# Editing a minibinder against a heavy metal transporter

Target, a heavy metal transporter from an Actinomycetes bacterium (possibly a single domain): MNTTTSFAIIGMTCGHCVSVVTRALTDLPGFVSVDVELVPGGPSPITLISQEPVASADFAKLIETLIDQEGYEVAWS

Starting minibinder, 81 residues: MIYRLYPFYKDKLSKDELEKIMEIVLNLSAEEAERILEENFGLKVKILKVKVTSDDFNSYLYFIKDENGELILMIEVTEEQ

The two are predicted to dock like this:
Amino acid sequence: MNTTTSFAIIGMTCGHCVSVVTRALTDLPGFVSVDVELVPGGPSPITLISQEPVASADFAKLIETLIDQEGYEVAWS
Amino acid sequence: MIYRLYPFYKDKLSKDELEKIMEIVLNLSAEEAERILEENFGLKVKILKVKVTSDDFNSYLYFIKDENGELILMIEVTEEQ
Repeated sequence: MNTTTSFAIIGMTCGHCVSVVTRALTDLPGFVSVDVELVPGGPSPITLISQEPVASADFAKLIETLIDQEGYEVAWS
Repeated sequence: MIYRLYPFYKDKLSKDELEKIMEIVLNLSAEEAERILEENFGLKVKILKVKVTSDDFNSYLYFIKDENGELILMIEVTEEQ
């Protein structure tokens, strides 16, 4: 069963930034796919599909940790 | 269409092998590609897909990881909108 998680990543400016961030996201447990709408310099909408069985709060914190480690910020919808 | 191939396994796969893997990944579903890579190349892989859209282009990223989770190859395909 797949779960959809929607948020935004603030601060991505180019395709290289997106490849770095999305590579990190592929390490999430249960990762299936991610769609990124790149909005340079602003909040870029993210739609993540995963088979994650853990509580949403734990998964959200993991997402924040991965994105913060790359130097960007998560904005929750 | 612009294709870019980013190998991560140093000296483990030849250029010919990487190009064949790219052709398989780009022409099949992830599940079909994973099956064929295992059956025909003996590679147990997971293929993870990313779609990137912007005002000027769409890009698709394919992360191919081995059974230990290590990145073998990334393929980037860019098309203009």

The site comprised a target helix, including Val18, Ser19, Thr22, Arg23, Thr26 and Asp27, and a target strand from Val32 to Glu37, flanked by Phe31 and Leu38. Binder strand 2 paired with that strand through the backbones of Lys49, Lys51 and Thr53, while side chains from binder strand 3 lay against the helix. All structures and binding effects here were computed, not measured.

Each variant was made from the best design so far, the baseline, and compared with it. Below, target residues are labelled as such; all others are the binder's.

## Strand 2 and the contacts around it

Variant 1. With p.Leu48Gln + p.Val52Leu, the binder was predicted to bind far less avidly. Leu48 had rested against target Thr26 and Phe31, and Val52 against target Val18. No reliable complex emerged, so the new contacts were unknown. A polar amide may have suited the first patch poorly, or leucine may have crowded the second.

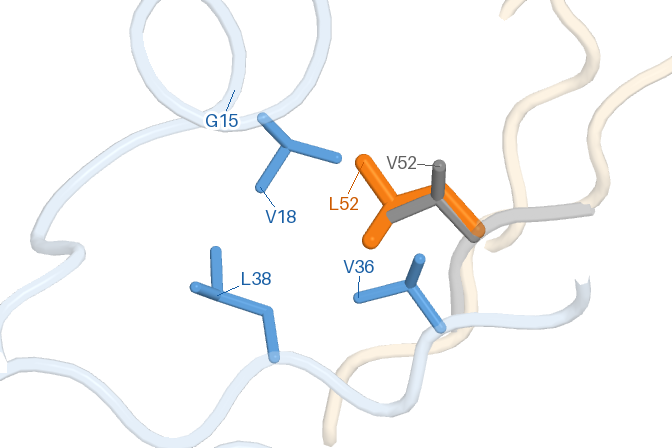
The p.Val52Leu edit, with the old side chain gray, the new one orange, and target Gly15, Val18, Val36 and Leu38 blue. Throughout, dashed lines are the polar contacts of just the one model drawn; the text follows the consensus of the predictions, so the two can differ.

Variant 2. The bottom line on p.Lys51Leu + p.Thr53Asn + p.Phe57Val + p.Lys65His was much poorer predicted binding. Besides the strand pairing at positions 51 and 53, Phe57 had covered target Leu38, and Lys65 had hydrogen-bonded to target Thr26 and formed a salt bridge with target Asp27. The variant could not be placed with confidence, and no single edit could be blamed.

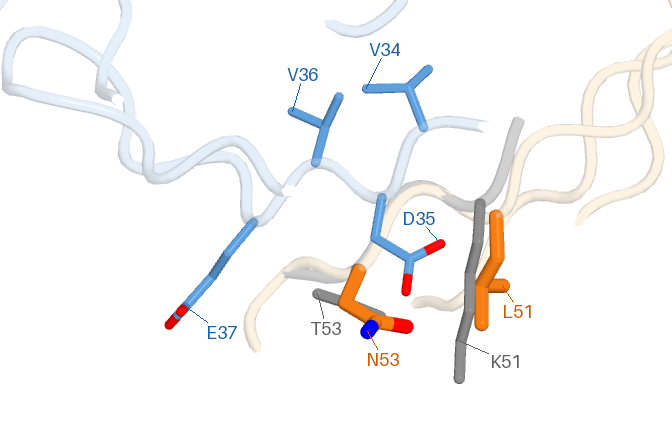
The p.Thr53Asn and p.Lys51Leu edits, laid onto the earlier design's pose, beside target Val34, Asp35, Val36 and Glu37.

Variant 3. In this model, p.Leu48Thr + p.Phe57Glu + p.Lys65Thr + p.Leu71Asp appeared to leave the binder far worse at binding. Nonpolar side chains that had met target Phe31, Leu38 and Arg23 became polar or acidic, and the charge facing target Asp27 disappeared. Either loss could have mattered, but the binding geometry was too uncertain to tell.

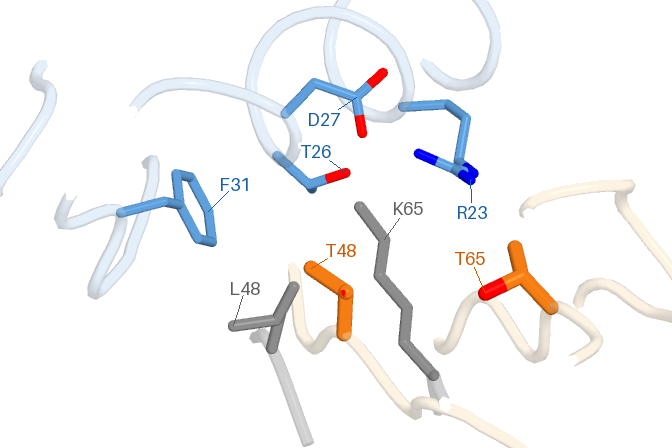
The p.Leu48Thr and p.Lys65Thr edits with target Arg23, Thr26, Asp27 and Phe31.

Variant 4. In silico, the affinity of p.Leu48Glu + p.Thr53Asp declined sharply relative to the baseline. Again there was no dependable structure. Judging from the old contacts, one carboxylate would have faced the ring of target Phe31 and the other the acidic target Asp35 and Glu37, both plausibly unfavorable.

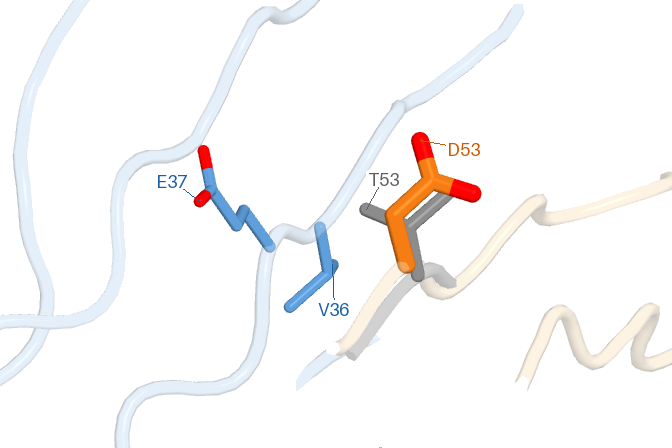
The p.Thr53Asp edit beside target Val36 and Glu37.

Variant 5. On evaluation, p.Thr53Tyr + p.Leu71Tyr was predicted to bind more weakly than the baseline. Tyr53 kept the strand pairing and lay across target Asp35 to Glu37, but lacked threonine's additional hydrogen bond to the target Val36 backbone. Tyr71 added hydrogen bonds to target Arg23, Thr26 and Asp27, while Lys65 lost its bond to the target Thr26 side chain. Tyrosine may have competed with lysine for partners. The starting design remained the baseline.

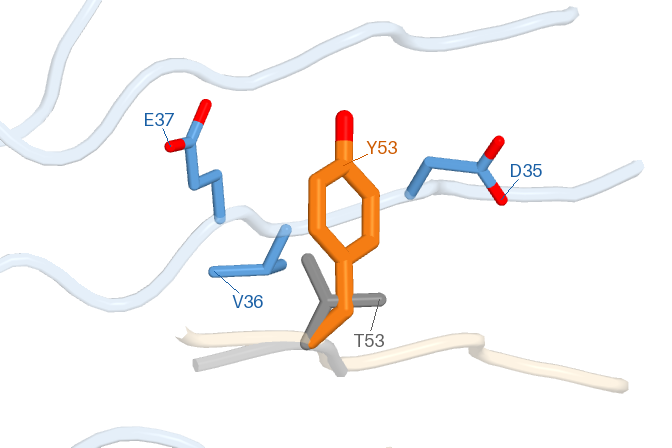
The p.Thr53Tyr edit with target Asp35, Val36 and Glu37.

## The loop after strand 2 and the face toward the helix

Variant 6. With p.Tyr3Ile + p.Ser54Ala, the binder was expected to bind more avidly. Ser54 had only grazed target Leu38, whereas Ala54 settled against it, a natural match of methyl group and aliphatic side chain. Thr53 lost its additional bond to the target Val36 backbone. Position 3, in strand 1, had no lasting target contact before or after, though an effect through the fold was possible. Both edits were carried forward.

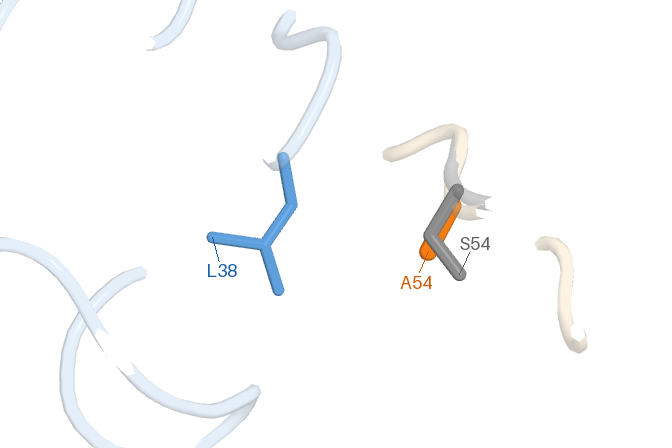
The p.Ser54Ala edit next to target Leu38.

Variant 7. For p.Thr53Arg + p.Phe63Trp, the bottom line was improved computed binding. Arg53 preserved the backbone pairing, formed a salt bridge with target Asp35 and leaned on target Glu37. Trp63 kept phenylalanine's contacts with target Arg23 and Thr26, and its larger ring also reached target Ser19. Lys49 extended the pairing to target Val32, while Phe8 eased away from target Arg23. Charge complementarity and broader helix coverage may both have helped, and the pair entered the baseline.

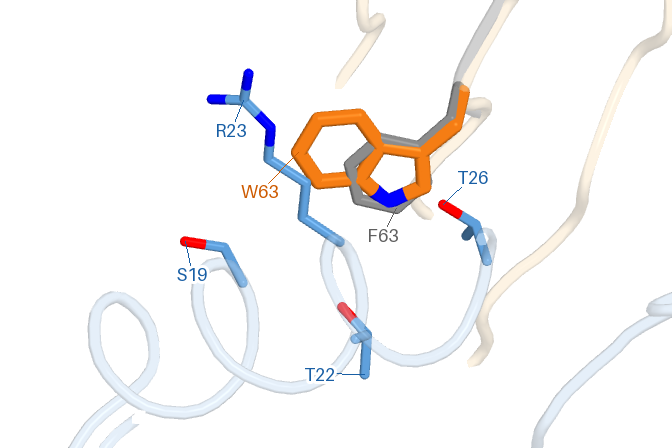
The p.Phe63Trp edit with target Ser19, Thr22, Arg23 and Thr26.

## Along strand 2 and beside target Thr26

Variant 8. In this model, p.Lys10Pro + p.Leu48Met seemed to leave the binder no better or worse at binding. Loop position 10 made no steady contact in either form. Met48 met target Thr26 and Phe31 as leucine had, suggesting that another flexible nonpolar chain could serve there. Trp63 gained a hydrogen bond to target Thr22 without evident net benefit. The baseline was unchanged.

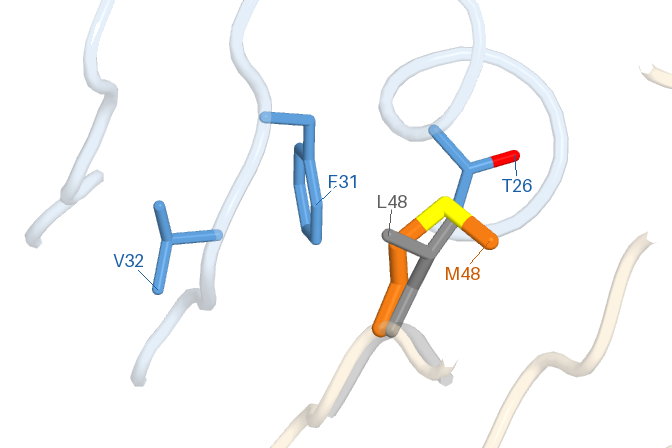
The p.Leu48Met edit with target Thr26, Phe31 and Val32.

Variant 9. The computed affinity of p.Lys51Arg + p.Lys65Tyr fell far below the baseline's. No trustworthy pose was found. Lys51 had bonded to target Val34 and Val36 through its backbone, which arginine could also offer. Tyrosine could not reproduce the Lys65 salt bridge to target Asp27, making it the likelier cause.

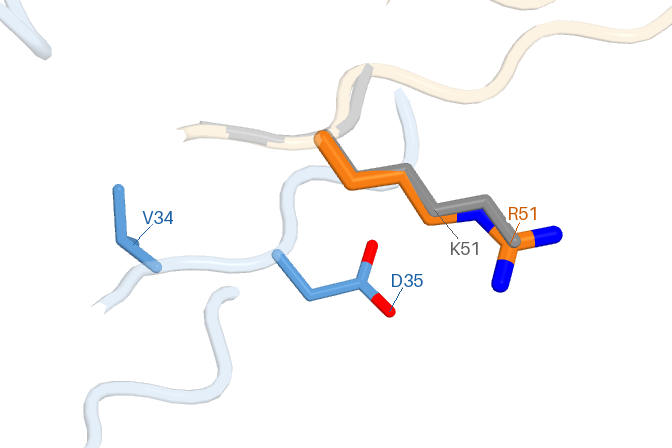
The p.Lys51Arg edit beside target Val34 and Asp35.

Variant 10. When evaluated, p.Leu48His + p.Leu71Glu gave weaker predicted binding than the baseline. His48 still touched target Thr26 and Phe31, and Glu71 stayed against target Arg23, adding a salt bridge. However, Lys49 lost its pairing with target Val32, and Phe57 came off target Leu38. The new ion pair apparently did not offset these losses or the more polar ring at position 48.

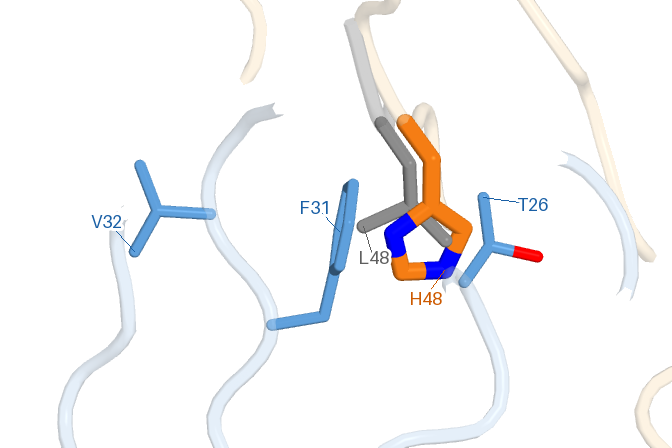
The p.Leu48His edit with target Thr26, Phe31 and Val32.

## Opposite target Asp35 to Leu38

Variant 11. With p.Arg53Leu + p.Ala54Leu, the modelled binder bound far less avidly. Leu53 retained the backbone pairing and the contact with target Glu37, but gave up the salt bridge to target Asp35. Leu54 reached target Pro40 as well as target Leu38, yet Phe57 left that leucine and Lys49 separated from target Val32. Lost charge and excess bulk in the loop were both plausible causes.

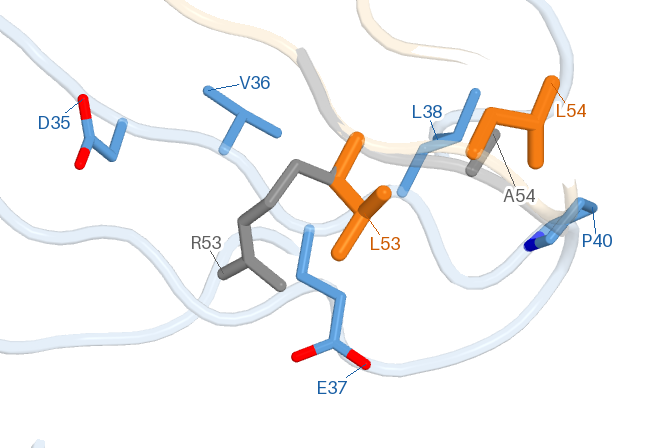
The p.Arg53Leu and p.Ala54Leu edits with target Asp35 to Leu38 and Pro40.

Variant 12. The bottom line on p.Lys15Met + p.Leu48Met + p.Lys51Arg + p.Asp55Lys was improved predicted binding. Arg51 kept the pairing and now lay against target Asp35. Met48 held leucine's contacts, and Trp63 hydrogen-bonded to target Thr22, as in variant 8. Positions 15, in helix 1, and 55, in a loop, had no steady contacts, although the charge reversal at 55 might have suited the acidic target strand.

No edit could be credited alone, but the tolerance of Arg51 strengthened the suspicion of Tyr65 in variant 9. All four edits joined the baseline.

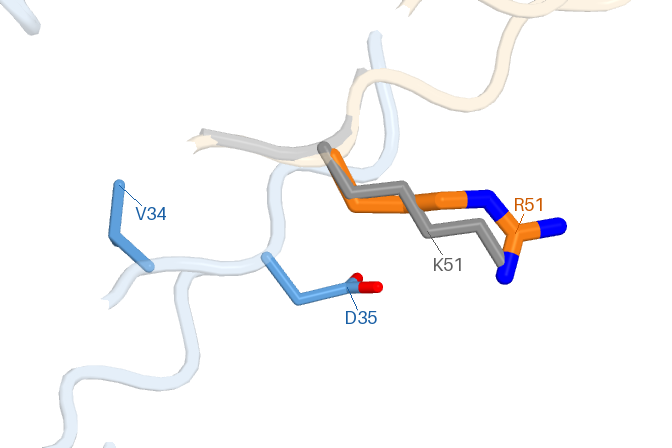
The p.Lys51Arg edit with target Val34 and Asp35.

Variant 13. In this model, p.Lys46Val + p.Lys49Met + p.Arg53Ala + p.Ala54Leu appeared to make the binder much worse at binding. Val46 lacked lysine's hydrogen bond to the target Phe31 backbone, Met49 paired with target Val34 but no longer target Val32, and Ala53 could not bridge to target Asp35. Leu54 touched target Leu38 while Phe57 again lost it, consistent with competition for that surface. Trp63 also lost target Ser19 and Thr22.

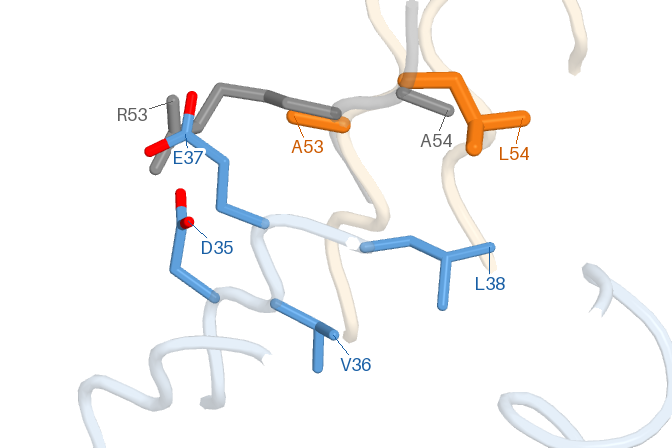
The p.Arg53Ala and p.Ala54Leu edits with target Asp35, Val36, Glu37 and Leu38.

Variant 14. In silico, affinity with p.Arg53Gln + p.Ala54Asn declined steeply from the baseline. Neutral Gln53 maintained the pairing and the target Glu37 contact, but not the salt bridge. Asn54 only brushed target Leu38, and Trp63 lost its bond to target Thr22. Together with variants 11 and 13, this suggested that intact backbone bonds could not make up for poorly matched side chains here.

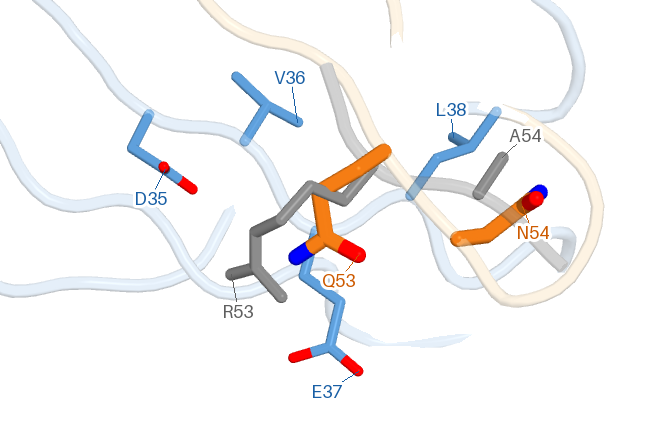
The p.Arg53Gln and p.Ala54Asn edits with target Asp35, Val36, Glu37 and Leu38.

## The two ends of strand 3

Variant 15. On evaluation, p.Lys46Tyr + p.Lys65Arg was predicted to bind far more weakly than the baseline. Tyr46 lost the bond to the target Phe31 backbone and found no steady replacement. Arg65 kept the bridge to target Asp27 and the bond to the target Thr26 side chain, but not the bond to its backbone. Arg53 slipped from target Glu37, and Trp63 lost its bond to target Thr22. Lysine's compact amino group may have fitted these backbone oxygens better.

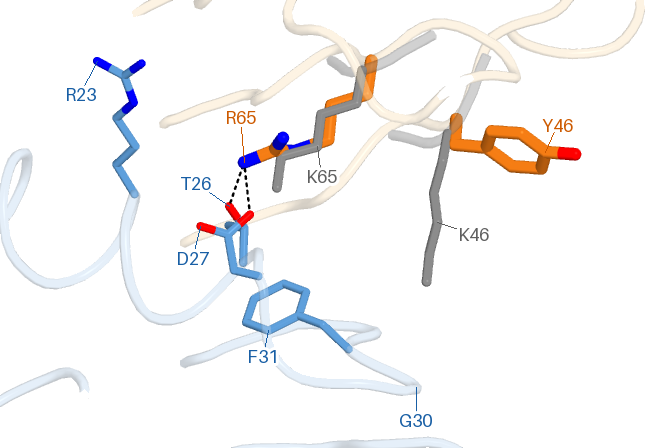
The p.Lys65Arg and p.Lys46Tyr edits with target Arg23, Thr26, Asp27, Gly30 and Phe31.

Variant 16. With p.Phe8Trp + p.Phe57Ile, the binder was expected to bind far less avidly. Phe8 had scarcely reached target Arg23, whereas Phe57 had sat against target Leu38; neither replacement held a steady contact. Leu61 and Trp63 both lost target Ser19, and the Trp63 bond to target Thr22 went too. Shortening residue 57 or enlarging residue 8 may have shifted the sheet against the helix.

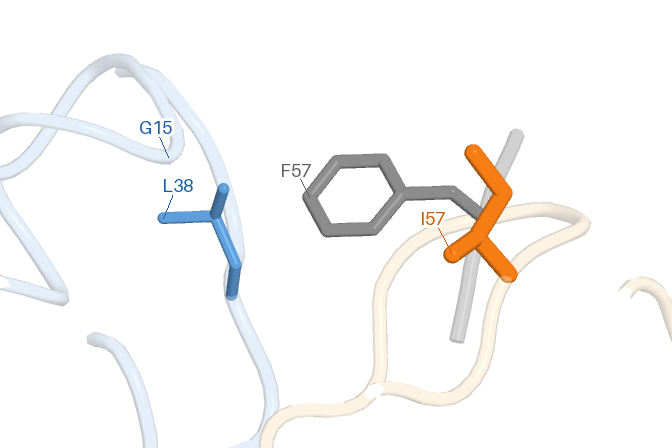
The p.Phe57Ile edit with target Gly15 and Leu38.

## The whole interface

The best design was variant 12, predicted to bind far better than the start, with a confidently modelled interface. It carried p.Tyr3Ile + p.Lys15Met + p.Leu48Met + p.Lys51Arg + p.Thr53Arg + p.Ser54Ala + p.Asp55Lys + p.Phe63Trp.

Final sequence: MIIRLYPFYKDKLSMDELEKIMEIVLNLSAEEAERILEENFGLKVKIMKVRVRAKDFNSYLYWIKDENGELILMIEVTEEQ

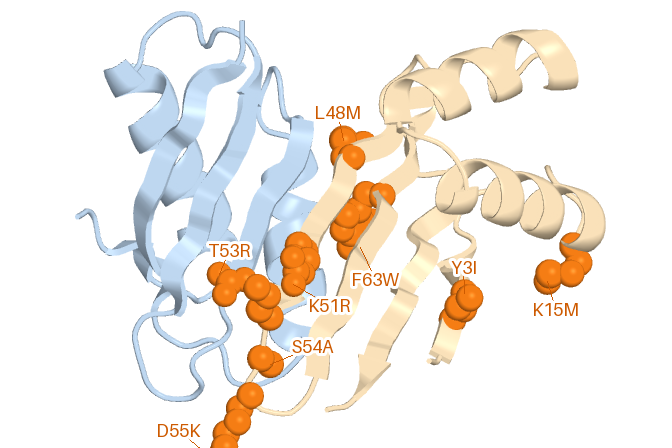
The final complex, with the target pale blue, the binder pale orange and side chains that differ from the start as orange spheres.

Because edits always came in groups, the preferences of single positions remained inferences. The predictions favored a strand paired through positions 49, 51 and 53 with target Val32, Val34, Val36 and Leu38, with Val50 and Val52 facing the target helix. They favored arginine at 53, and arginine or lysine at 51, near target Asp35. At target Leu38, they favored a small alanine at 54 alongside aromatic Phe57, and between target Thr26 and Phe31, leucine or methionine at 48.

Across the helix, the favored arrangement was a broad tryptophan at 63, leucines at 61 and 71, and Lys65 engaging target Thr26 and Asp27, with Lys46 reaching the target Phe31 backbone nearby. The predictions argued against polar or acidic residues at 48, giving up the charge at 53, enlarging 54, and replacing Lys46, Phe57, Lys65 or Leu71. They tended to favor new contacts only when these principal anchors stayed in place.